# Side-chain substitutions in a minibinder for a DUF4358 protein

The target is a DUF4358 domain-containing protein from Clostridium niameyense.

Target sequence: MRTCRKSLLIVMLINIMFFTMGCSKNIDISVDKIESNIINNINVDNMKKGNQKSLRRLYGINPNDLEEFSLYTPKSNMDVEEMLILKVKNEERIDDIKEKIENRVDRQITNFDGYGIKQVGLLNNYEIKTKNKYIFFVVSDKSEEIKELFIKSINQ

Starting binder sequence: MKEALRAVVQRMIEDNDNGIDLAPYEDHFEELIDVVASENPFADYAELKKKVAEESSGLSAKDQIKVARFFRRSFYKGLVAYAKLLEEAAAAQ

Structure prediction before any mutation:
Amino acid sequence: MRTCRKSLLIVMLINIMFFTMGCSKNIDISVDKIESNIINNINVDNMKKGNQKSLRRLYGINPNDLEEFSLYTPKSNMDVEEMLILKVKNEERIDDIKEKIENRVDRQITNFDGYGIKQVGLLNNYEIKTKNKYIFFVVSDKSEEIKELFIKSINQ
Amino acid sequence: MKEALRAVVQRMIEDNDNGIDLAPYEDHFEELIDVVASENPFADYAELKKKVAEESSGLSAKDQIKVARFFRRSFYKGLVAYAKLLEEAAAAQ
């Protein structure tokens, strides 16, 4: 009787541990899904969709470091609004890739310094957020709202 | 007005994930709030930037850049927040 109840408790505890282990997975959401969550709520017609070539040219980011990405670039040389969502293969690369993004913001600020007050203001209103293997970056007048949509997406 | 700006700056400090220690800059953040609300915020920020650079001068070049970026970004976000507060105050009258 007492041995049966203790064995049942142990089996129940083991099942709870297995259940919680199976439910406690790392964040693994596709960048396409994160992008969809954002563009369903935010108009991105002020930007154009970028590719691996523009990613390398504008940021110096090697696409081979990435599992997946989404890039929206400024429509013209006079525009500065942009958005980047990265899923990085190796988390060791996060700091270096984040610094490349920060260096682009610095270069853009320098390019507009002295005549592009609106552009410099938008650039300095950027948001950058890292979580696990994800990097999010945006330059927009709605940058905080877009960041919150990213955070919500990775926490679903 | 300045209390609301202080809340914005405090939230930015709390959200900082760049691995830099911002505690040495407490007086500089108080000055930043005054700069944002000043008559000539861009000129006043230019002077504050020099004070921040002096305080950070013992850090690595990489960390000096991180501090400068944080203050620059805080200044512009402060300007945006201040403009919104003025707009709200005008609408309430």
């Amino acid at each position: 009787m007492r041995t049966c109840r203790k064995s049942l408790l142990i089996v129940m505890l083991i099942n709870i541990m297995f259940f919680t282990m199976g439910c406690s997975k790392n964040i693994d959401i596709s960048v396409d899904k994160i992008e969809s969550n954002i563009i369903n709520n935010i108009n991105v017609d002020n930007m154009k969709k970028g590719n691996q070539k523009s990613l390398r040219r504008l940021y110096g980011i090697n696409p081979n470091d990435l599992e997946e990405f989404s890039l929206y670039t400024p429509k013209s040389n006079m525009d500065v609004e942009e958005m980047l969502i990265l899923k990085v293969k190796n988390e060791e690369r996060i700091d270096d890739i984040k610094e490349k993004i920060e260096n682009r913001v610095d270069r853009q600020i320098t390019n507009f310094d002295g005549y592009g007050i609106k552009q410099v203001g938008l650039l300095n209103n950027y948001e950058i957020k890292t979580k696990n293997k994800y990097i999010f970056f945006v330059v927009s007048d709605k940058s905080e709202e877009i960041k919150e949509l990213f955070i919500k997406s990775i926490n679903q | 007005m300045k209390e609301a700006l202080r809340a914005v700056v405090q939230r930015m400090i709390e959200d900082n994930d760049n691995g830099i220690d911002l505690a040495p800059y407490e007086d500089h953040f108080e000055e930043l709030i005054d700069v944002v609300a000043s008559e000539n915020p861009f000129a006043d920020y230019a002077e504050l930037k020099k004070k921040v650079a002096e305080e950070s001068s013992g850090l690595s070049a990489k960390d000096q850049i991180k501090v400068a970026r944080f203050f620059r970004r805080s200044f512009y976000k402060g300007l945006v927040a201040y403009a919104k507060l003025l707009e709200e105050a005008a609408a309430a009258q």

Every structure and binding outcome here comes from computation, and none from experiment.

Step 1. Binder Ala23 sits in a loop and makes no lasting contact with the target. How is the predicted favourability of binding affected by changing alanine 23 to serine? It is essentially unaffected. Serine also stays clear of the target, so its hydroxyl presumably has nothing to contribute. The starting design remains the reference.

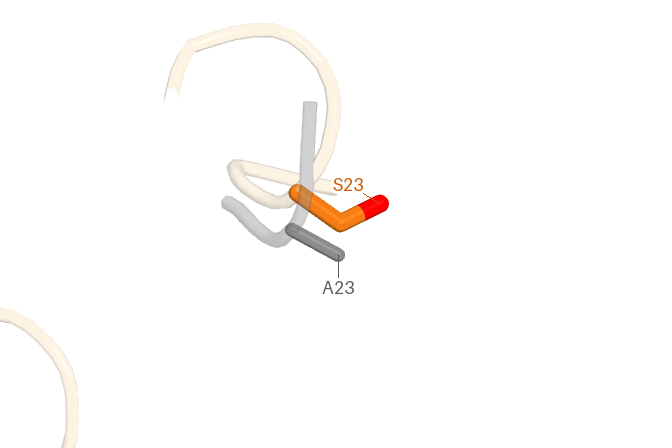
Alanine 23 to serine, with the old side chain gray and the new one orange; target residues, blue in these close-ups, are too distant to appear. Throughout, dashed lines are the polar contacts of just the one model drawn; the text goes by what most predictions agree on, which may be fewer bonds.

Step 2. Binder Arg72, on helix 4, forms a salt bridge with target Asp106, lies against Ile109 and Asn124, and hydrogen-bonds to Asn124. Is it true that changing arginine 72 to tryptophan would impair recognition? Yes, predicted recognition is severely impaired, and no reliable bound arrangement emerges. A rigid, neutral ring probably cannot replace a side chain that both packs and pairs with an acid. The substitution is dropped.

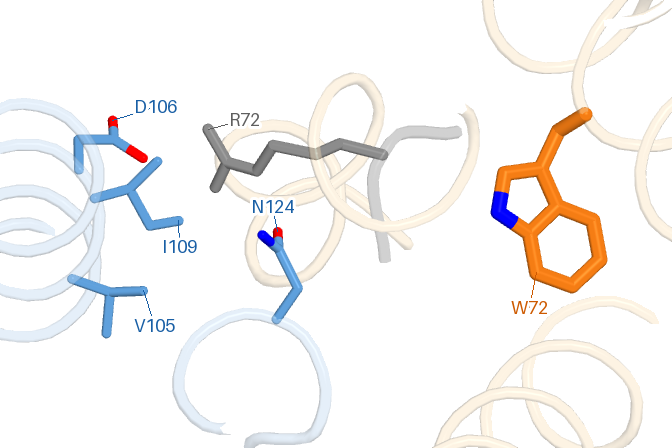
Arginine 72 to tryptophan, overlaid on the reference pose beside target Val105, Asp106, Ile109 and Asn124.

Step 3. Four substitutions fall on binder helix 4: isoleucine 65 to asparagine, arginine 72 to proline, tyrosine 76 to phenylalanine and lysine 77 to arginine. Ile65 grazes target Asp106, and Arg72 pairs with it. Tyr76 rests on target Val120, Gly121 and Asn124, while Lys77 hydrogen-bonds to target Asn125 and pairs with Glu127. Would this variant hurt the binder's grip? Yes, predicted binding is much weaker, with no dependable placement. Proline is a plausible culprit, since it removes a charge and disrupts helices, but its effect is not isolated. The reference stands.

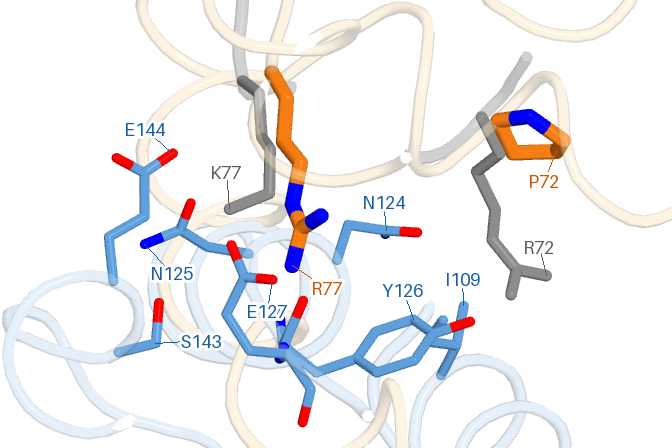
Lysine 77 to arginine and arginine 72 to proline, overlaid on the reference pose near target Ile109, Asn124, Asn125 and Glu127.

Step 4. Binder Arg11, on helix 1, pairs with target Glu144, and the binder's loop residue Asp15 brushes target Lys147. Binder Tyr76 and Lys77 engage the target as before. How does binding respond to arginine 11 to leucine, aspartate 15 to leucine, tyrosine 76 to threonine and lysine 77 to glutamate? Its predicted favourability falls steeply, and the complex cannot be modelled with confidence. Losing a salt bridge, removing a ring and placing an acid near target Glu127 could each contribute. None is kept.

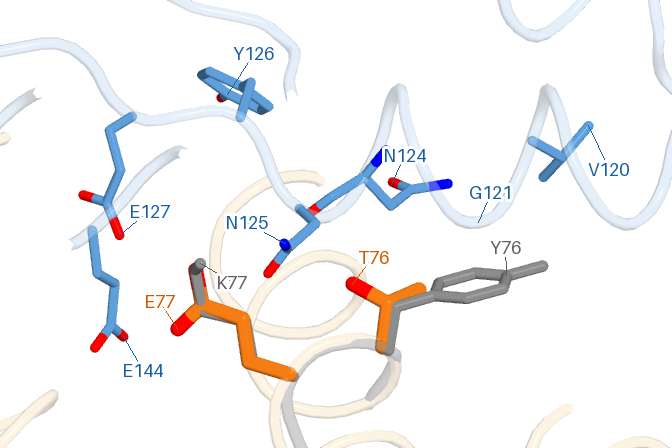
Lysine 77 to glutamate and tyrosine 76 to threonine, overlaid on the reference pose near target Val120, Gly121, Asn124, Asn125 and Glu127.

Step 5. Binder Arg69, on helix 4, forms salt bridges with target Glu99 and Asp106, leans on Glu102 and hydrogen-bonds to Asn103. Changing arginine 69 to glutamine would impair recognition: true? True, the prediction is far poorer and offers no trustworthy pose. Glutamine can hydrogen-bond, but it is shorter and neutral, which likely suits this acidic cluster badly. Arginine stays.

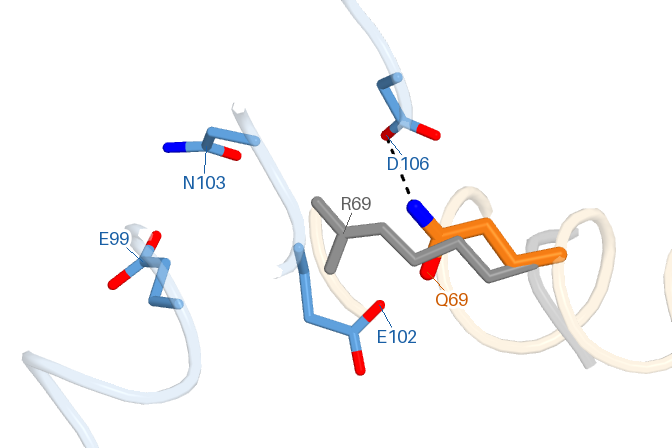
Arginine 69 to glutamine, with target Glu99, Glu102, Asn103 and Asp106.

Step 6. Binder Val80, farther along helix 4, has no consistent target contact. Would changing valine 80 to leucine loosen the binder's hold? No, it is predicted to improve it. Leucine packs against target Asn125, probably because it reaches farther, and it is also generally better suited to a helix than valine. This variant becomes the reference.

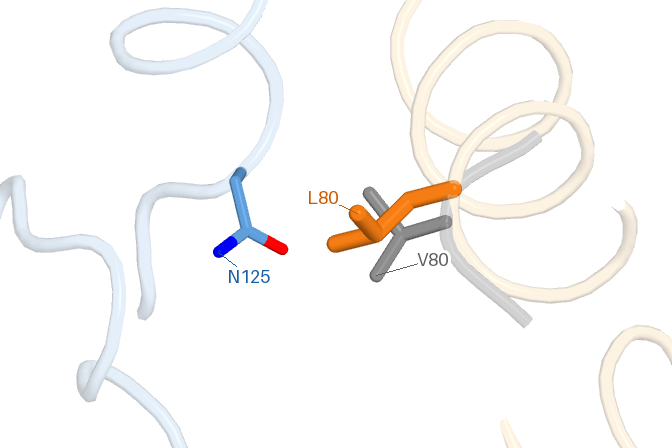
Valine 80 to leucine, with target Asn125.

Step 7. In the reference, binder Arg69 pairs with target Glu99, Glu102 and Asp106. Binder Arg73 pairs with target Glu127, packs on Tyr126 and hydrogen-bonds to its backbone. Binder Tyr76 covers the target's Val120 patch, and binder Leu80 meets target Asn125. What happens to binding with arginine 69 to tyrosine, arginine 73 to threonine, tyrosine 76 to asparagine and leucine 80 to glutamine? It becomes far less favourable in the prediction, with no convincing pose. Helix 4 gives up two positive charges and two packing side chains at once, so the blame cannot be apportioned. All four are discarded.

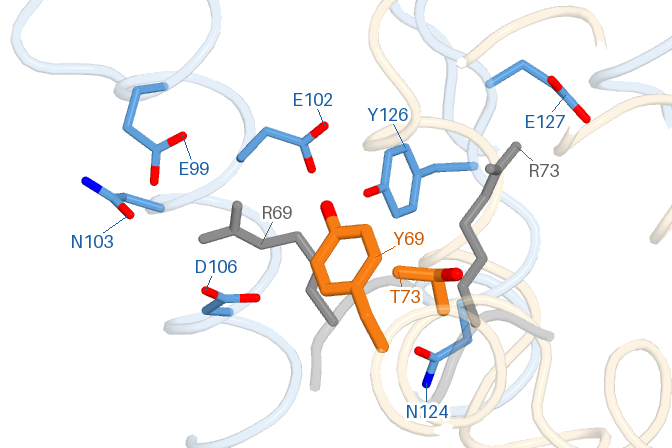
Arginine 69 to tyrosine and arginine 73 to threonine, overlaid on the reference pose near target Glu99, Glu102, Asp106, Tyr126 and Glu127.

Step 8. The binder's loop residue Asp17 holds target Lys98 through a salt bridge and a backbone hydrogen bond, while binder Arg69 faces the acidic cluster. Is it true that aspartate 17 to glutamate with arginine 69 to leucine would impair recognition? Yes, computed recognition drops sharply, and the binder's position is uncertain. Leucine cannot pair with acids, which may be explanation enough given step 5; the glutamate's share is unknown. The reference is unchanged.

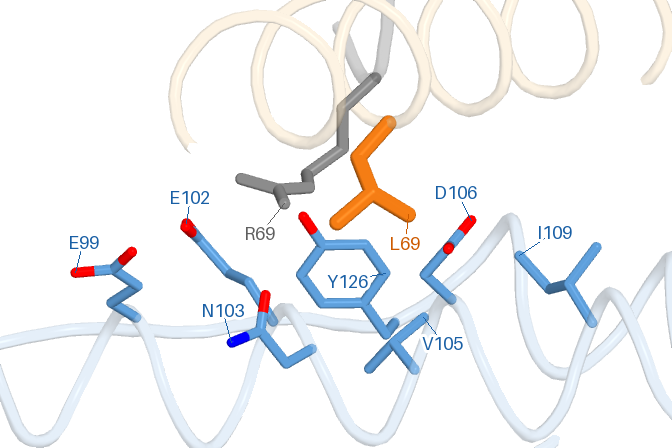
Arginine 69 to leucine, with target Glu99, Glu102, Asn103 and Asp106 among its neighbours.

Step 9. Binder Arg69 engages three target acids and Asn103. Would changing arginine 69 to lysine hurt the grip? Yes, modelled binding weakens greatly. Lysine retains only the salt bridge to target Asp106. Binder Arg73 gains contacts with target Asn124, but binder Asp17 and Lys77 each lose a hydrogen bond. Charge alone seems insufficient: arginine's broad guanidinium group can serve several partners at once, which glutamine, tyrosine, leucine and lysine apparently cannot do here. Arginine is retained.

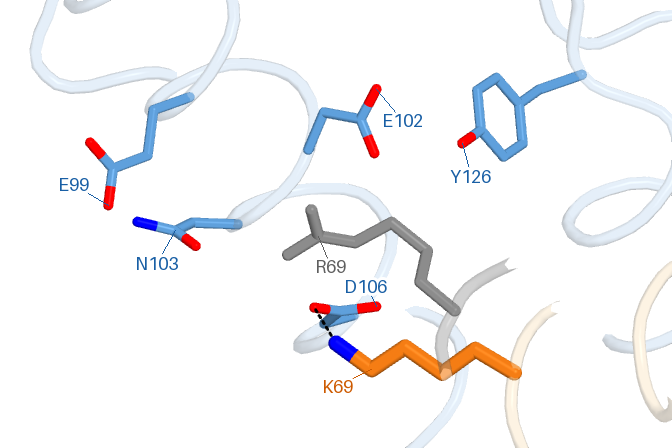
Arginine 69 to lysine, with target Glu99, Glu102, Asn103, Asp106 and Tyr126.

Step 10. Neither binder Glu26, on helix 2, nor Ser74, on helix 4, regularly touches the target. How is binding affected by glutamate 26 to lysine together with serine 74 to alanine? Its predicted favourability goes up. Neither new residue contacts the target, though binder Arg11 regains its salt bridge with target Glu144, seen in the starting design but absent from the reference. A steadier helix or a more positive overall charge might help, but neither substitution can be credited alone. Both enter the reference.

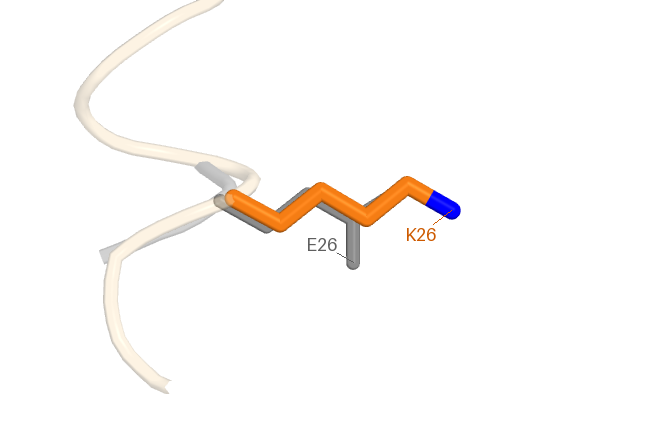
Glutamate 26 to lysine, with no target residue near enough to show.

Step 11. Binder Asp17 now hydrogen-bonds to target Thr130 as well as holding Lys98, and binder Arg73 still engages target Tyr126 and Glu127. Aspartate 17 to glutamate with arginine 73 to proline would impair recognition: true? True, predicted recognition is much worse, and no credible complex results. Proline removes the charge and likely distorts helix 4, while the glutamate again cannot be judged separately. Neither is adopted.

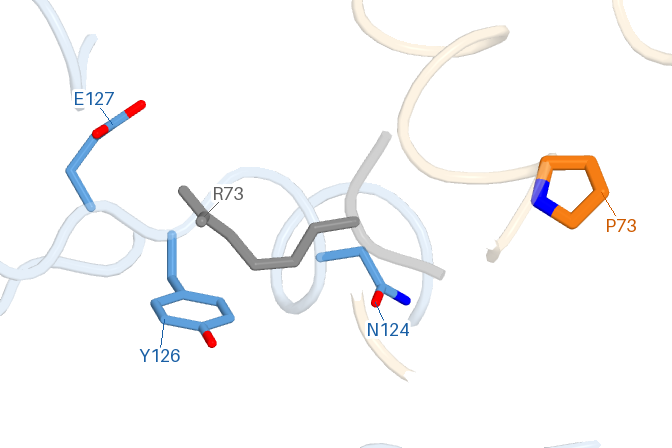
Arginine 73 to proline, overlaid on the reference pose beside target Asn124, Tyr126 and Glu127.

Step 12. Binder Ala37 on helix 2, Asp44 and Glu55 on helix 3, and Ala68 on helix 4 all lack stable target contacts. Would alanine 37 to serine, aspartate 44 to serine, glutamate 55 to phenylalanine and alanine 68 to isoleucine hurt the grip? No, the modelled grip improves. The new residues also stay off the target. Binder Asp17 gains packing on target Lys129 and a hydrogen bond to the Thr130 backbone, while binder Asp15 loses a salt bridge to target Lys147 and binder Leu80 leaves target Asn125. These mixed shifts do not clearly explain the gain. All four join the reference.

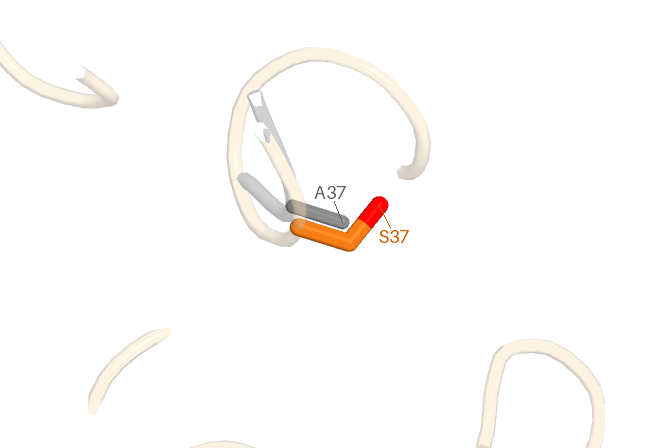
Alanine 37 to serine, with no target residue close enough to draw.

Step 13. Binder Arg11 pairs with target Glu144, and binder Asp15 lies near the like-charged target Glu127. How does binding respond to arginine 11 to lysine with aspartate 15 to valine? Its computed favourability goes down sharply. Neither replacement keeps a target contact, and binder Asp17 loses its hold on target Lys98 and its packing on Lys129. Binder Phe42 newly meets target Ile117, and binder Arg73 meets target Asn124. Lysine may be too short, or valine may reshape the loop, outweighing any relief of repulsion. The reference stands.

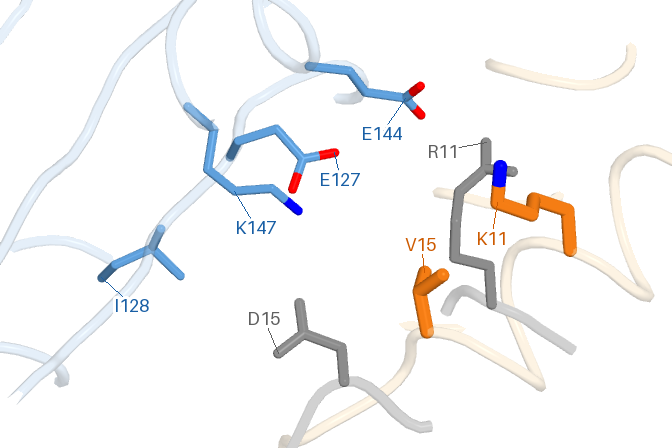
Arginine 11 to lysine and aspartate 15 to valine, with target Glu127, Ile128, Glu144 and Lys147.

Step 14. The binder's loop residue Gly19 has no regular target contact. Binder Arg73 and Lys77 both pair with target Glu127 and hydrogen-bond to the nearby backbone, while binder Tyr76 covers target Val120, Gly121 and Asn124. Is it true that glycine 19 to alanine, arginine 73 to lysine, tyrosine 76 to phenylalanine and lysine 77 to leucine would impair recognition? Yes, predicted recognition suffers heavily. Binder Ala19 makes no contact, and binder Lys73 keeps its hold on target Tyr126 and adds Asn124. Binder Phe76 misses target Gly121, and binder Leu77 merely packs on target Asn125. Both salt bridges to Glu127 vanish, a likely but unisolated cause. The set is rejected.

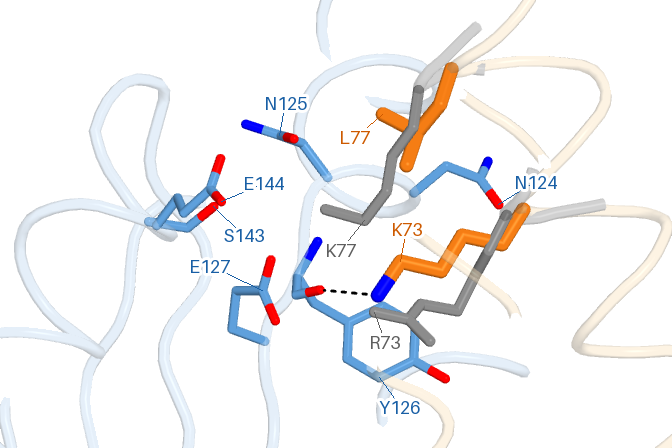
Lysine 77 to leucine and arginine 73 to lysine, with target Asn124, Asn125, Tyr126 and Glu127.

Step 15. The binder's loop residue Asn18 only skims target Lys98, and binder Tyr76 lies across target Val120, Gly121 and Asn124. Would asparagine 18 to aspartate with tyrosine 76 to arginine hurt the grip? Yes, binding is expected to weaken greatly. Binder Asp18 still only skims target Lys98, and binder Arg76 packs on target Asn124 alone. Binder Leu80 returns to target Asn125, but binder Asp17 loses its backbone hydrogen bond to target Lys98 and binder Arg72 leaves target Ile109. A flat ring probably suits this uncharged patch better, although the two substitutions are not separated. Neither is kept.

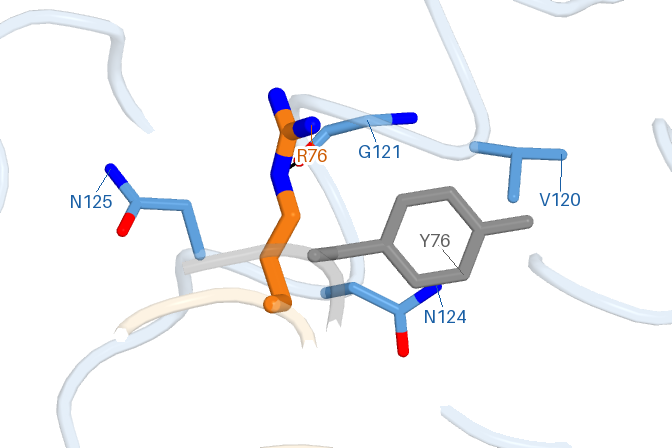
Tyrosine 76 to arginine, with target Val120, Gly121, Asn124 and Asn125.

The best design overall is the reference from step 12, which also carries the substitutions from steps 6 and 10. It is predicted to bind far better than the starting design, with a confidently modelled interface.

Final binder sequence: MKEALRAVVQRMIEDNDNGIDLAPYKDHFEELIDVVSSENPFASYAELKKKVAEFSSGLSAKDQIKVIRFFRRAFYKGLLAYAKLLEEAAAAQ

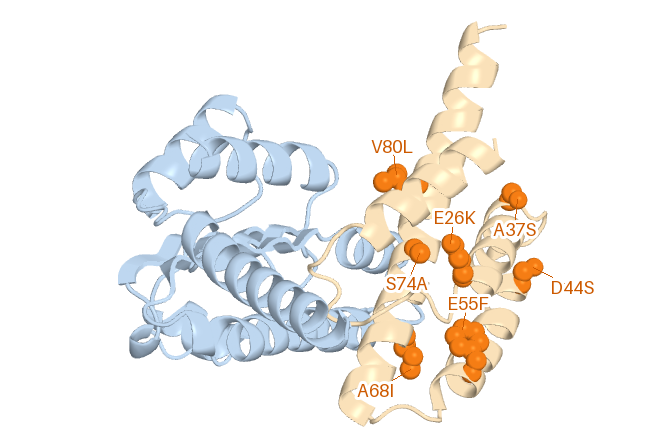
The final complex, with the target pale blue, the binder pale orange and side chains that differ from the start as orange spheres.

The predictions favor a binder that presents positive charges along helix 4. The clearest requirement is arginine at binder position 69, facing target Glu99, Glu102, Asn103 and Asp106, where even lysine falls far short. Binder Arg72 adds a salt bridge to target Asp106 and packing on Ile109, and tryptophan is a poor substitute.

Other preferences rest on combined substitutions and are less certain. They are binder Arg73 and Lys77 for target Glu127 and the neighbouring backbone, binder Tyr76 for target Val120, Gly121 and Asn124, binder Arg11 for target Glu144, and binder Asp17 for target Lys98, Lys129 and Thr130.

The predictions argue against proline in helix 4, against neutral or acidic replacements for its target-facing basic residues, and against assuming that lysine can stand in for arginine. The computed gains come from leaving these contact residues intact and changing positions at the rim of the interface or away from it.